# Designing a minibinder against methylmalonyl-CoA epimerase

Target, methylmalonyl-CoA epimerase: MSEVCTVNYIDHVGVAVKDIEAALAFFKKVFDLPDAEIVLMEDQGVKATLIEVGQTRLELLEPTSPDTGVGKFIERRGEGLHHLAFNVTDIAGKLKTLQTLGVDLIDPTPREGLSGTIAFVHPRSVFGILTELVESVPE

Starting binder: NSKPASPEQQEEIEKTLREMRLKGKSFAEGVEFVRDFARRHGIEASEEEIEEPVMIMLPYESQ

A model of the two together, with the target as the first chain:
Amino acid sequence: MSEVCTVNYIDHVGVAVKDIEAALAFFKKVFDLPDAEIVLMEDQGVKATLIEVGQTRLELLEPTSPDTGVGKFIERRGEGLHHLAFNVTDIAGKLKTLQTLGVDLIDPTPREGLSGTIAFVHPRSVFGILTELVESVPE
Amino acid sequence: NSKPASPEQQEEIEKTLREMRLKGKSFAEGVEFVRDFARRHGIEASEEEIEEPVMIMLPYESQ
Repeated sequence: MSEVCTVNYIDHVGVAVKDIEAALAFFKKVFDLPDAEIVLMEDQGVKATLIEVGQTRLELLEPTSPDTGVGKFIERRGEGLHHLAFNVTDIAGKLKTLQTLGVDLIDPTPREGLSGTIAFVHPRSVFGILTELVESVPE
Repeated sequence: NSKPASPEQQEEIEKTLREMRLKGKSFAEGVEFVRDFARRHGIEASEEEIEEPVMIMLPYESQ
């Protein structure tokens, strides 16, 4: 087993916003980015959308109330960069590798997400960046 | 009584929050746990200090 967690590419960048419809319209108008569907993830406390940007995506996150994790993020830090996601192969194996390297994990085992299998890494191990690993569903 | 959480107490909070995440507990439930933990152990913490570990350990799930 390799003692490194090889990253394939940046899967997406998460951005916390106050108004996801306004933000989506802004990115479309100003940066010519494509339209995207907004998904209400009530059990996650967010509305979210994935805007395609080359081989990566911009994920916009609007909290469903101020008393959610993303809501408190905005209250404390304002709108802005929330997390960075790396695409990996064999996420379960990569999580074991990270544990061996002494990297702190929020999710020591993979979780099912909407577009693949994911796990979060504790930001203290990654220069304060909330970091996510994503294993994509095969095309 | 000014008493921050010890490193051992911080580790216990994180362990419990990780378990709560596995069980699908909400952000609000995480905050209530940390607030109660602080109360039970005589830890003096602002609302910011109570909420910070929950913001980190119970992030939303990405797509």

All structures and changes in binding described here are computed predictions, unconfirmed by measurement.

## Round 1: Glu51Asp, Tyr60Arg, Glu61Ser

Problem: Glu51, in the binder's third helix, forms salt bridges with target Lys72 and Arg76. In the binder's tail loop, Tyr60 hydrogen-bonds to target Glu59 and rests against Leu61, His82 and His83, while binder Glu61 touches target Gln44. What follows from mutating all three?

Solution: The variant is predicted to bind better and becomes the parent sequence. Asp51 keeps both bridges, Arg60 pairs with target Glu59 and hydrogen-bonds to Gln44, and Ser61 forms a backbone hydrogen bond with target Gly69. The new polar links may help, but this round cannot divide the credit.

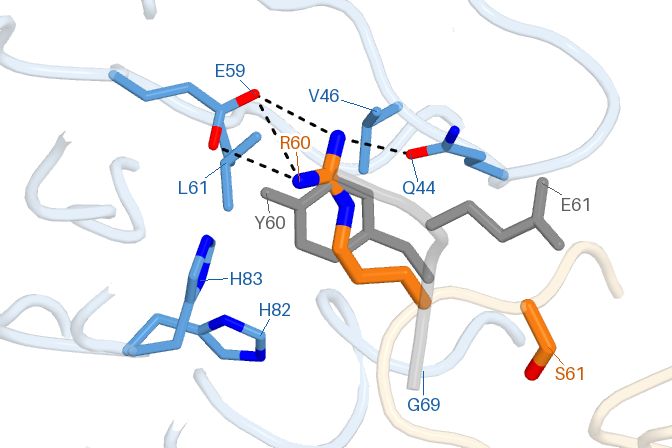
Tyr60Arg and Glu61Ser near target Gln44, Glu59 and Gly69, with old side chains gray, new ones orange and target residues blue. The close-ups each come from a single predicted structure, whose polar contacts are dashed; a bond that most other predictions lack is treated as absent in the text.

## Round 2: Ala28Pro

Problem: Ala28, in the binder's second helix, has no lasting contact with the target. Does a rigid proline matter here?

Solution: The mutation is predicted to be harmless but brings no gain, so the parent sequence stays. Pro28 only grazes target Asp67.

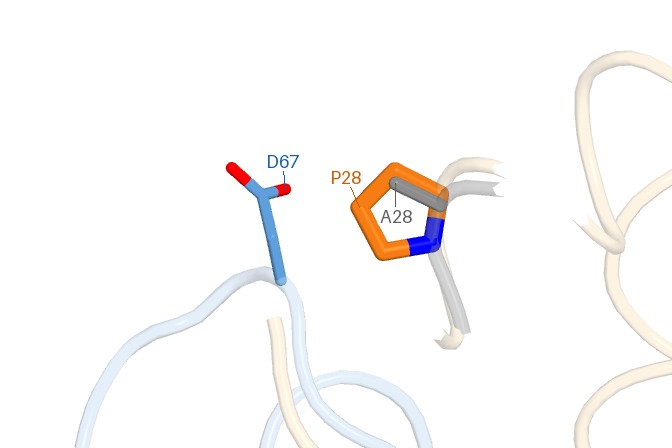
Ala28Pro beside target Asp67.

## Round 3: Arg21Trp, Met55Ser, Arg60His

Problem: Arg21, in the binder's first helix, bridges to target Asp107 and contacts Ile106 and Arg111. Met55, in the third, lies against target Lys72, Phe73, Arg76 and Arg77, and Arg60 pairs with target Glu59. How do tryptophan, serine and histidine compare?

Solution: They come out far behind in the prediction and are dropped. The binder can no longer be placed reliably. Removing two charge pairs and a long nonpolar side chain probably costs too much, though each share is unknown.

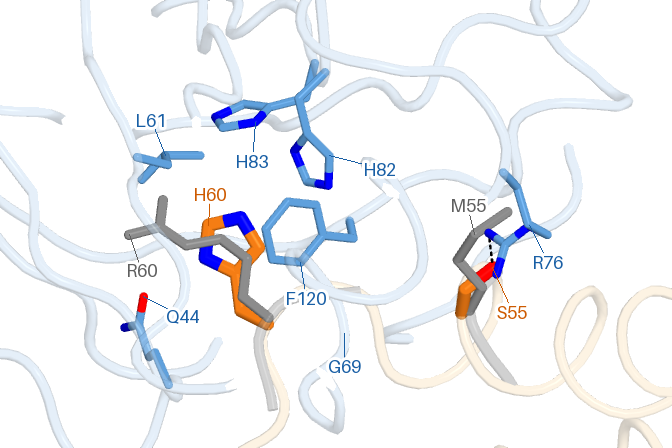
Arg60His and Met55Ser with target Gln44, Leu61, Arg76 and His82.

## Round 4: Pro59Leu

Problem: Pro59, in the binder's tail, nestles against target Phe120 and Leu130. What does leucine, also hydrophobic, do in its place?

Solution: Predicted binding is far worse, and proline stays. No dependable bound structure emerges. Proline's compact ring may both fit this site and restrain the tail in a way leucine cannot.

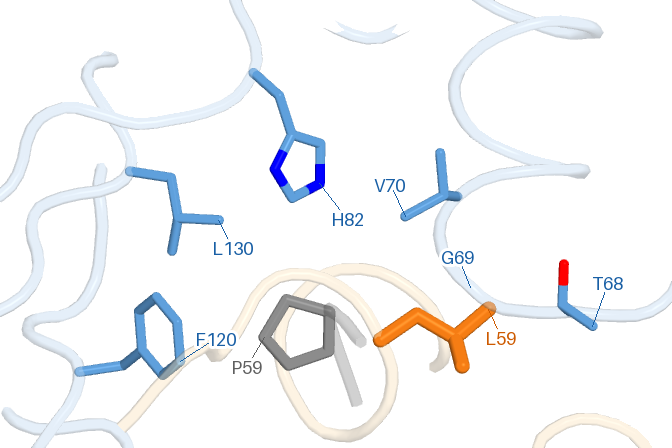
Pro59Leu, overlaid on the parent's pose, among target His82, Phe120 and Leu130.

## Round 5: Asp51Trp

Problem: Binder Asp51 pairs with target Lys72 and Arg76. What happens when a large aromatic ring replaces its charge?

Solution: The two designs rank about level, and Asp51 remains. Trp51 leans on target Lys72, Glu75 and Arg76. Binder Glu48 gains a bridge to target Arg76, while binder Glu52 loses its bridge to Arg77. Surface contact and rearranged charge pairs seem to make up for the missing acid.

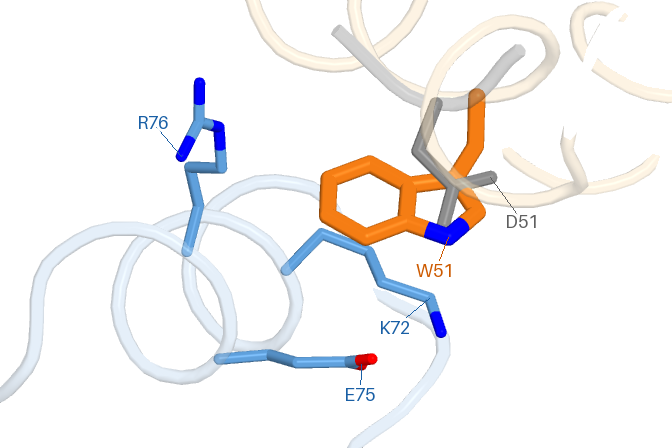
Asp51Trp with target Lys72, Glu75 and Arg76.

## Round 6: Leu58Phe

Problem: Leu58, in the binder's tail, only brushes target Gly69. How does the larger phenylalanine fare?

Solution: It ranks worse and is set aside. Phe58 makes the same faint contact, while binder Arg21 loses its packing against target Asp107 and its backbone hydrogen bond with Arg111. The local contacts offer no explanation, but the ring may alter how the binder sits.

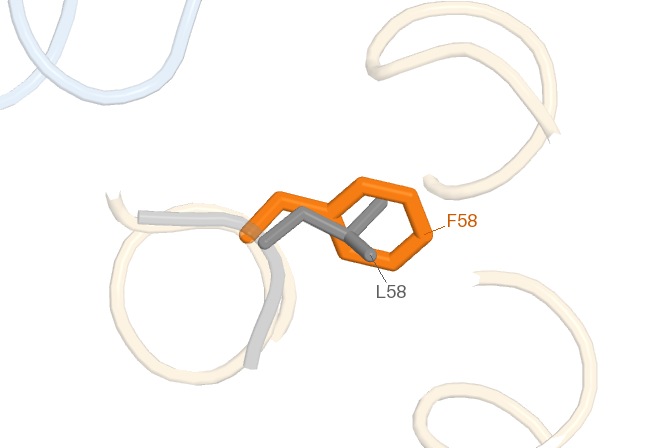
Leu58Phe, with no target residue near enough to draw.

## Round 7: Leu22Lys

Problem: Leu22, in the binder's first helix, lies just within reach of target Arg111. What does a positive charge do there?

Solution: Lysine is predicted to be helpful and joins the parent sequence. Its contact with Arg111 is equally marginal, so the interface does not explain the gain. A polar residue may simply suit this peripheral position.

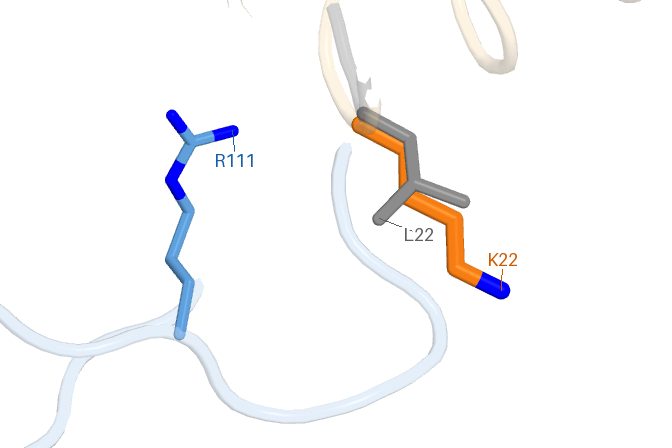
Leu22Lys near target Arg111.

## Round 8: Glu48Asp

Problem: Glu48, in the binder's third helix, rests against target Arg76. Does shortening the acid change anything?

Solution: The prediction is essentially a tie, so Glu48 stays. Asp48 bridges to target Arg76 but sits near the like-charged Glu75. Binder Glu52 also picks up a bridge to Arg76, while binder Asp51 loses its own. The acids appear to trade partners without net benefit.

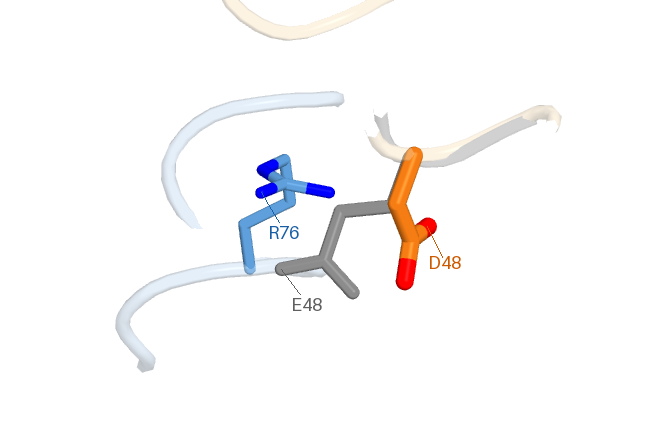
Glu48Asp beside target Arg76.

## Round 9: Ile56Asn

Problem: Ile56, in the binder's third helix, sits against target His122 and Pro123. What is the effect of a polar side chain of similar size?

Solution: The variant is predicted to bind far worse and is discarded. Its position on the target becomes uncertain. The site probably needs a nonpolar group, since burying an amide is costly without hydrogen-bond partners.

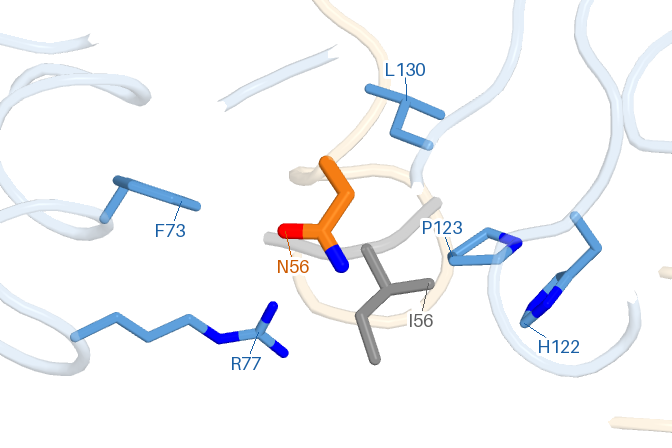
Ile56Asn among target Phe73, His122, Pro123 and Leu130.

## Round 10: Arg60Tyr

Problem: Binder Arg60 hydrogen-bonds to target Gln44 and bridges to Glu59. What happens when the original tyrosine returns on its own?

Solution: Tyrosine comes out behind in the prediction, so arginine stays. Tyr60 hydrogen-bonds to target Glu59 and touches Met41, Gln44, Val46, Leu61 and His83, while binder Met55 loses contact with target Arg76 and Arg77. The charge pair seems worth more than broad contact, suggesting that Arg60 contributed in round 1.

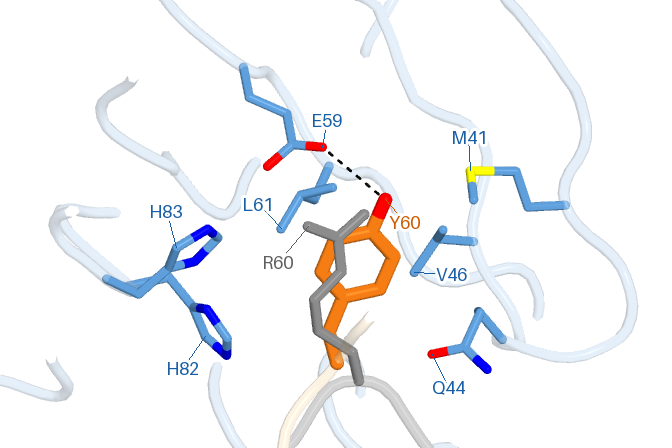
Arg60Tyr with target Met41, Gln44, Glu59 and Leu61.

## Round 11: Arg18Val, Arg21Asn, Glu47Lys

Problem: Arg18, in the binder's first helix, hydrogen-bonds to the backbone of target Leu105 and Ile106 and touches Pro108. Arg21 bridges to target Asp107, and Glu47, in the third helix, skims target Arg76. How does the triple mutation rank?

Solution: It ranks worse, leaving the parent sequence unchanged. Val18 keeps only the Pro108 contact, Asn21 hydrogen-bonds to target Asp107 and Arg111 without a salt bridge, and Lys47 approaches the positive target Lys72. Any of these could contribute.

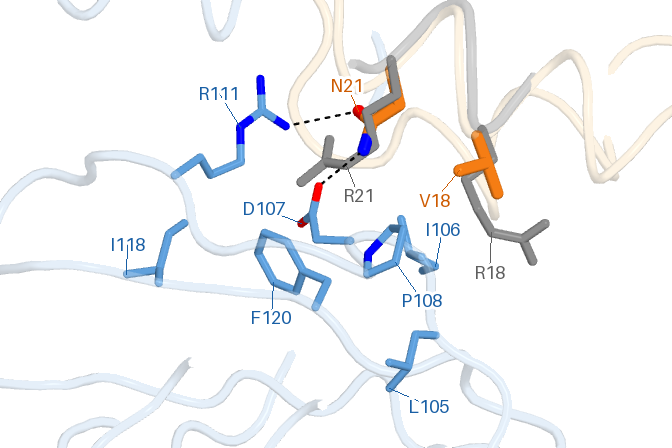
Arg21Asn and Arg18Val with target Leu105, Ile106, Asp107, Pro108 and Arg111.

## Round 12: Ser62Asn

Problem: Ser62, near the binder's C-terminus, touches target Asp43. What difference does asparagine make?

Solution: Predicted binding hardly moves, and serine is retained. Asn62 makes only glancing contacts around target Asp43 and Asp67, which suggests a loosely held position.

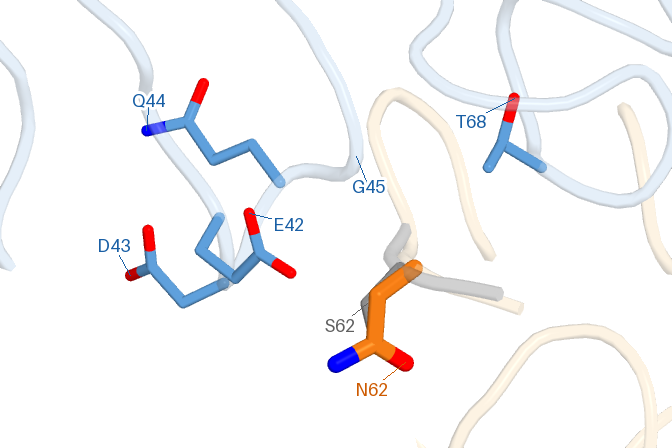
Ser62Asn near target Glu42, Asp43, Gln44, Gly45 and Thr68.

## Round 13: Arg18His

Problem: Binder Arg18 reaches the backbone of target Leu105 and Ile106. How does histidine, another hydrogen-bond donor, compare?

Solution: This mutation is predicted to be harmful and is not kept. His18 still bonds to Ile106 and touches target Pro108, but misses Leu105. Binder Arg21 also loses its backbone bond with target Arg111, and binder Met57 its contact with Ile106. Arginine's reach probably matters, consistent with valine's lost bonds in round 11.

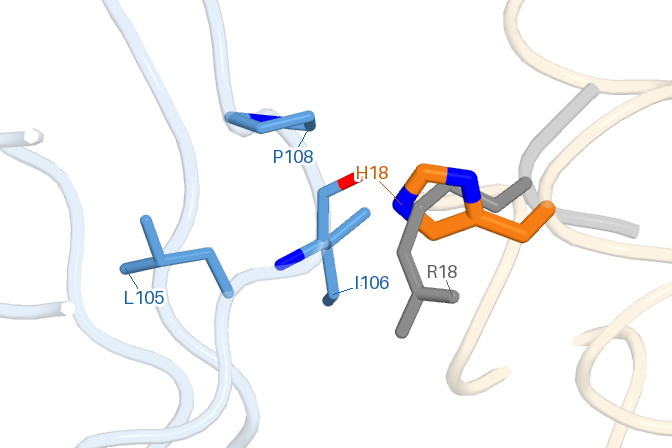
Arg18His with target Leu105, Ile106 and Pro108.

## Round 14: Arg18Ile, Met55Asn, Arg60His

Problem: In the binder, Arg18 bonds to the target backbone, Met55 covers the helix around target Phe73, and Arg60 pairs with target Glu59. What results from replacing them together?

Solution: The design ranks far worse and goes no further. The binder shifts, leaving Ile18 against target Pro108, Asn55 bonded to the backbone of target Gly69, and His60 against target Leu61 without the salt bridge. Several anchors seem to weaken at once, so no single mutation can be blamed.

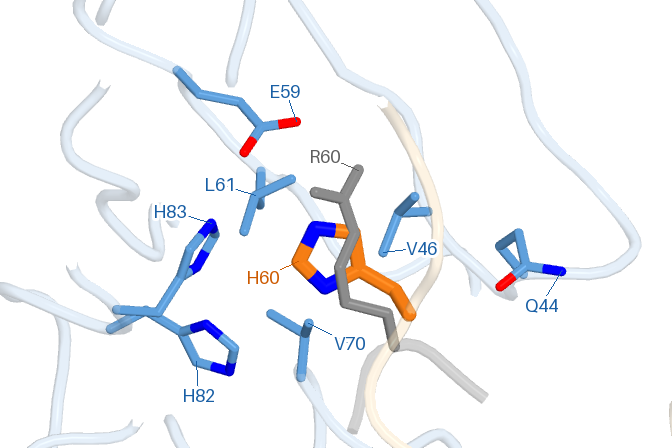
Arg60His among target Gln44, Glu59, Leu61 and His82.

## Round 15: Ala28Pro

Problem: Binder Ala28 still lacks a stable target contact, but the parent sequence now carries Lys22. What does proline do in this setting?

Solution: This time it comes out ahead in the prediction and is adopted. Pro28 again only grazes target Asp67, which binder Gln63 now contacts. Proline may stiffen the second helix locally, but the contacts do not clearly explain the difference from round 2, so the benefit may depend on context.

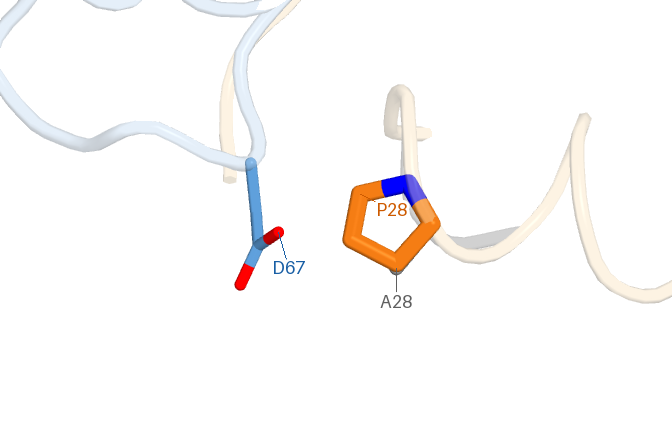
Ala28Pro next to target Asp67.

## Round 16: Arg21Lys, Lys22Leu, Glu52Asn

Problem: Binder Arg21 bridges to target Asp107, Lys22 lightly touches target Pro108 and Arg111, and Glu52, in the third helix, bridges to target Arg77. What do these mutations do together?

Solution: The variant is predicted to bind far worse, and the parent sequence stands. There is no trustworthy complex to inspect. Undoing round 7, losing arginine's broad charged tip and removing an acid could each play a part.

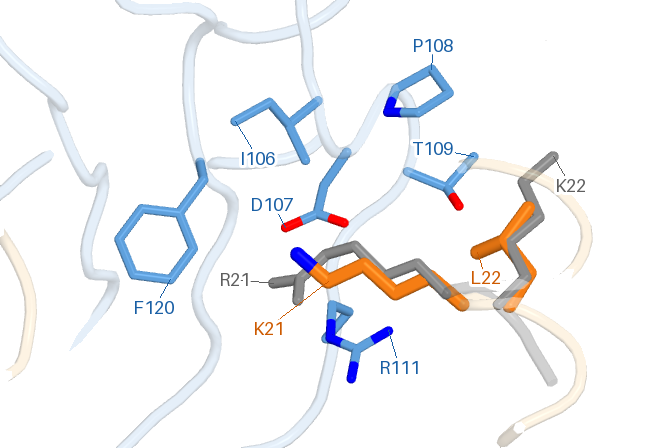
Arg21Lys and Lys22Leu, overlaid on the parent's pose, near target Asp107, Pro108 and Arg111.

## What the target wants from a binder

The best design comes from round 15. It carries Leu22Lys, Ala28Pro, Glu51Asp, Tyr60Arg and Glu61Ser, and is predicted to bind far better than the start, with a confidently modelled interface.

Final binder: NSKPASPEQQEEIEKTLREMRKKGKSFPEGVEFVRDFARRHGIEASEEEIDEPVMIMLPRSSQ

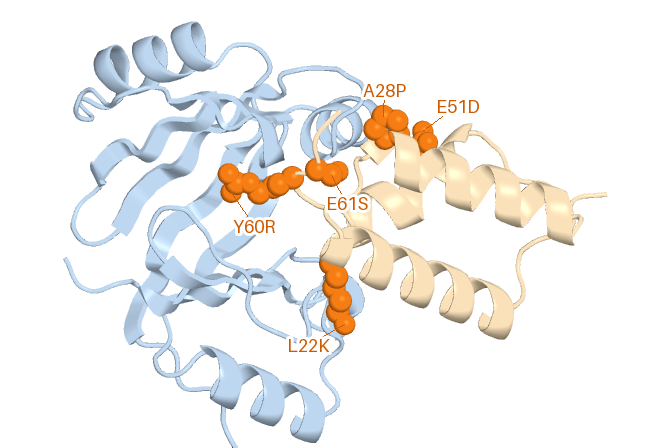
The final complex, with the target pale blue, the binder pale orange and side chains that differ from the start as orange spheres.

The predictions favor arginine at binder position 18, reaching the target backbone at Leu105, and at position 60, pairing with target Glu59. Arg21 against target Asp107 also looks valuable, although it is only ever mutated alongside other residues.

They also favor closely fitting nonpolar side chains: Ile56 against target His122 and Pro123, Pro59 against target Phe120 and, on less direct evidence, Met55 against target Phe73. Binder Glu14, Phe27 and Met57 contact target Arg124, Lys72 and Ile106 respectively, but remain untested.

Acids at binder positions 48, 51 and 52 face target Lys72, Arg76 and Arg77, a patch that tolerates some exchange. At the margins, Lys22 and Pro28 are preferred for unclear reasons.

The predictions argue against a polar residue like asparagine at binder position 56, extra bulk at 58 or 59, and replacing the interface arginines, even with a side chain that touches more of the target.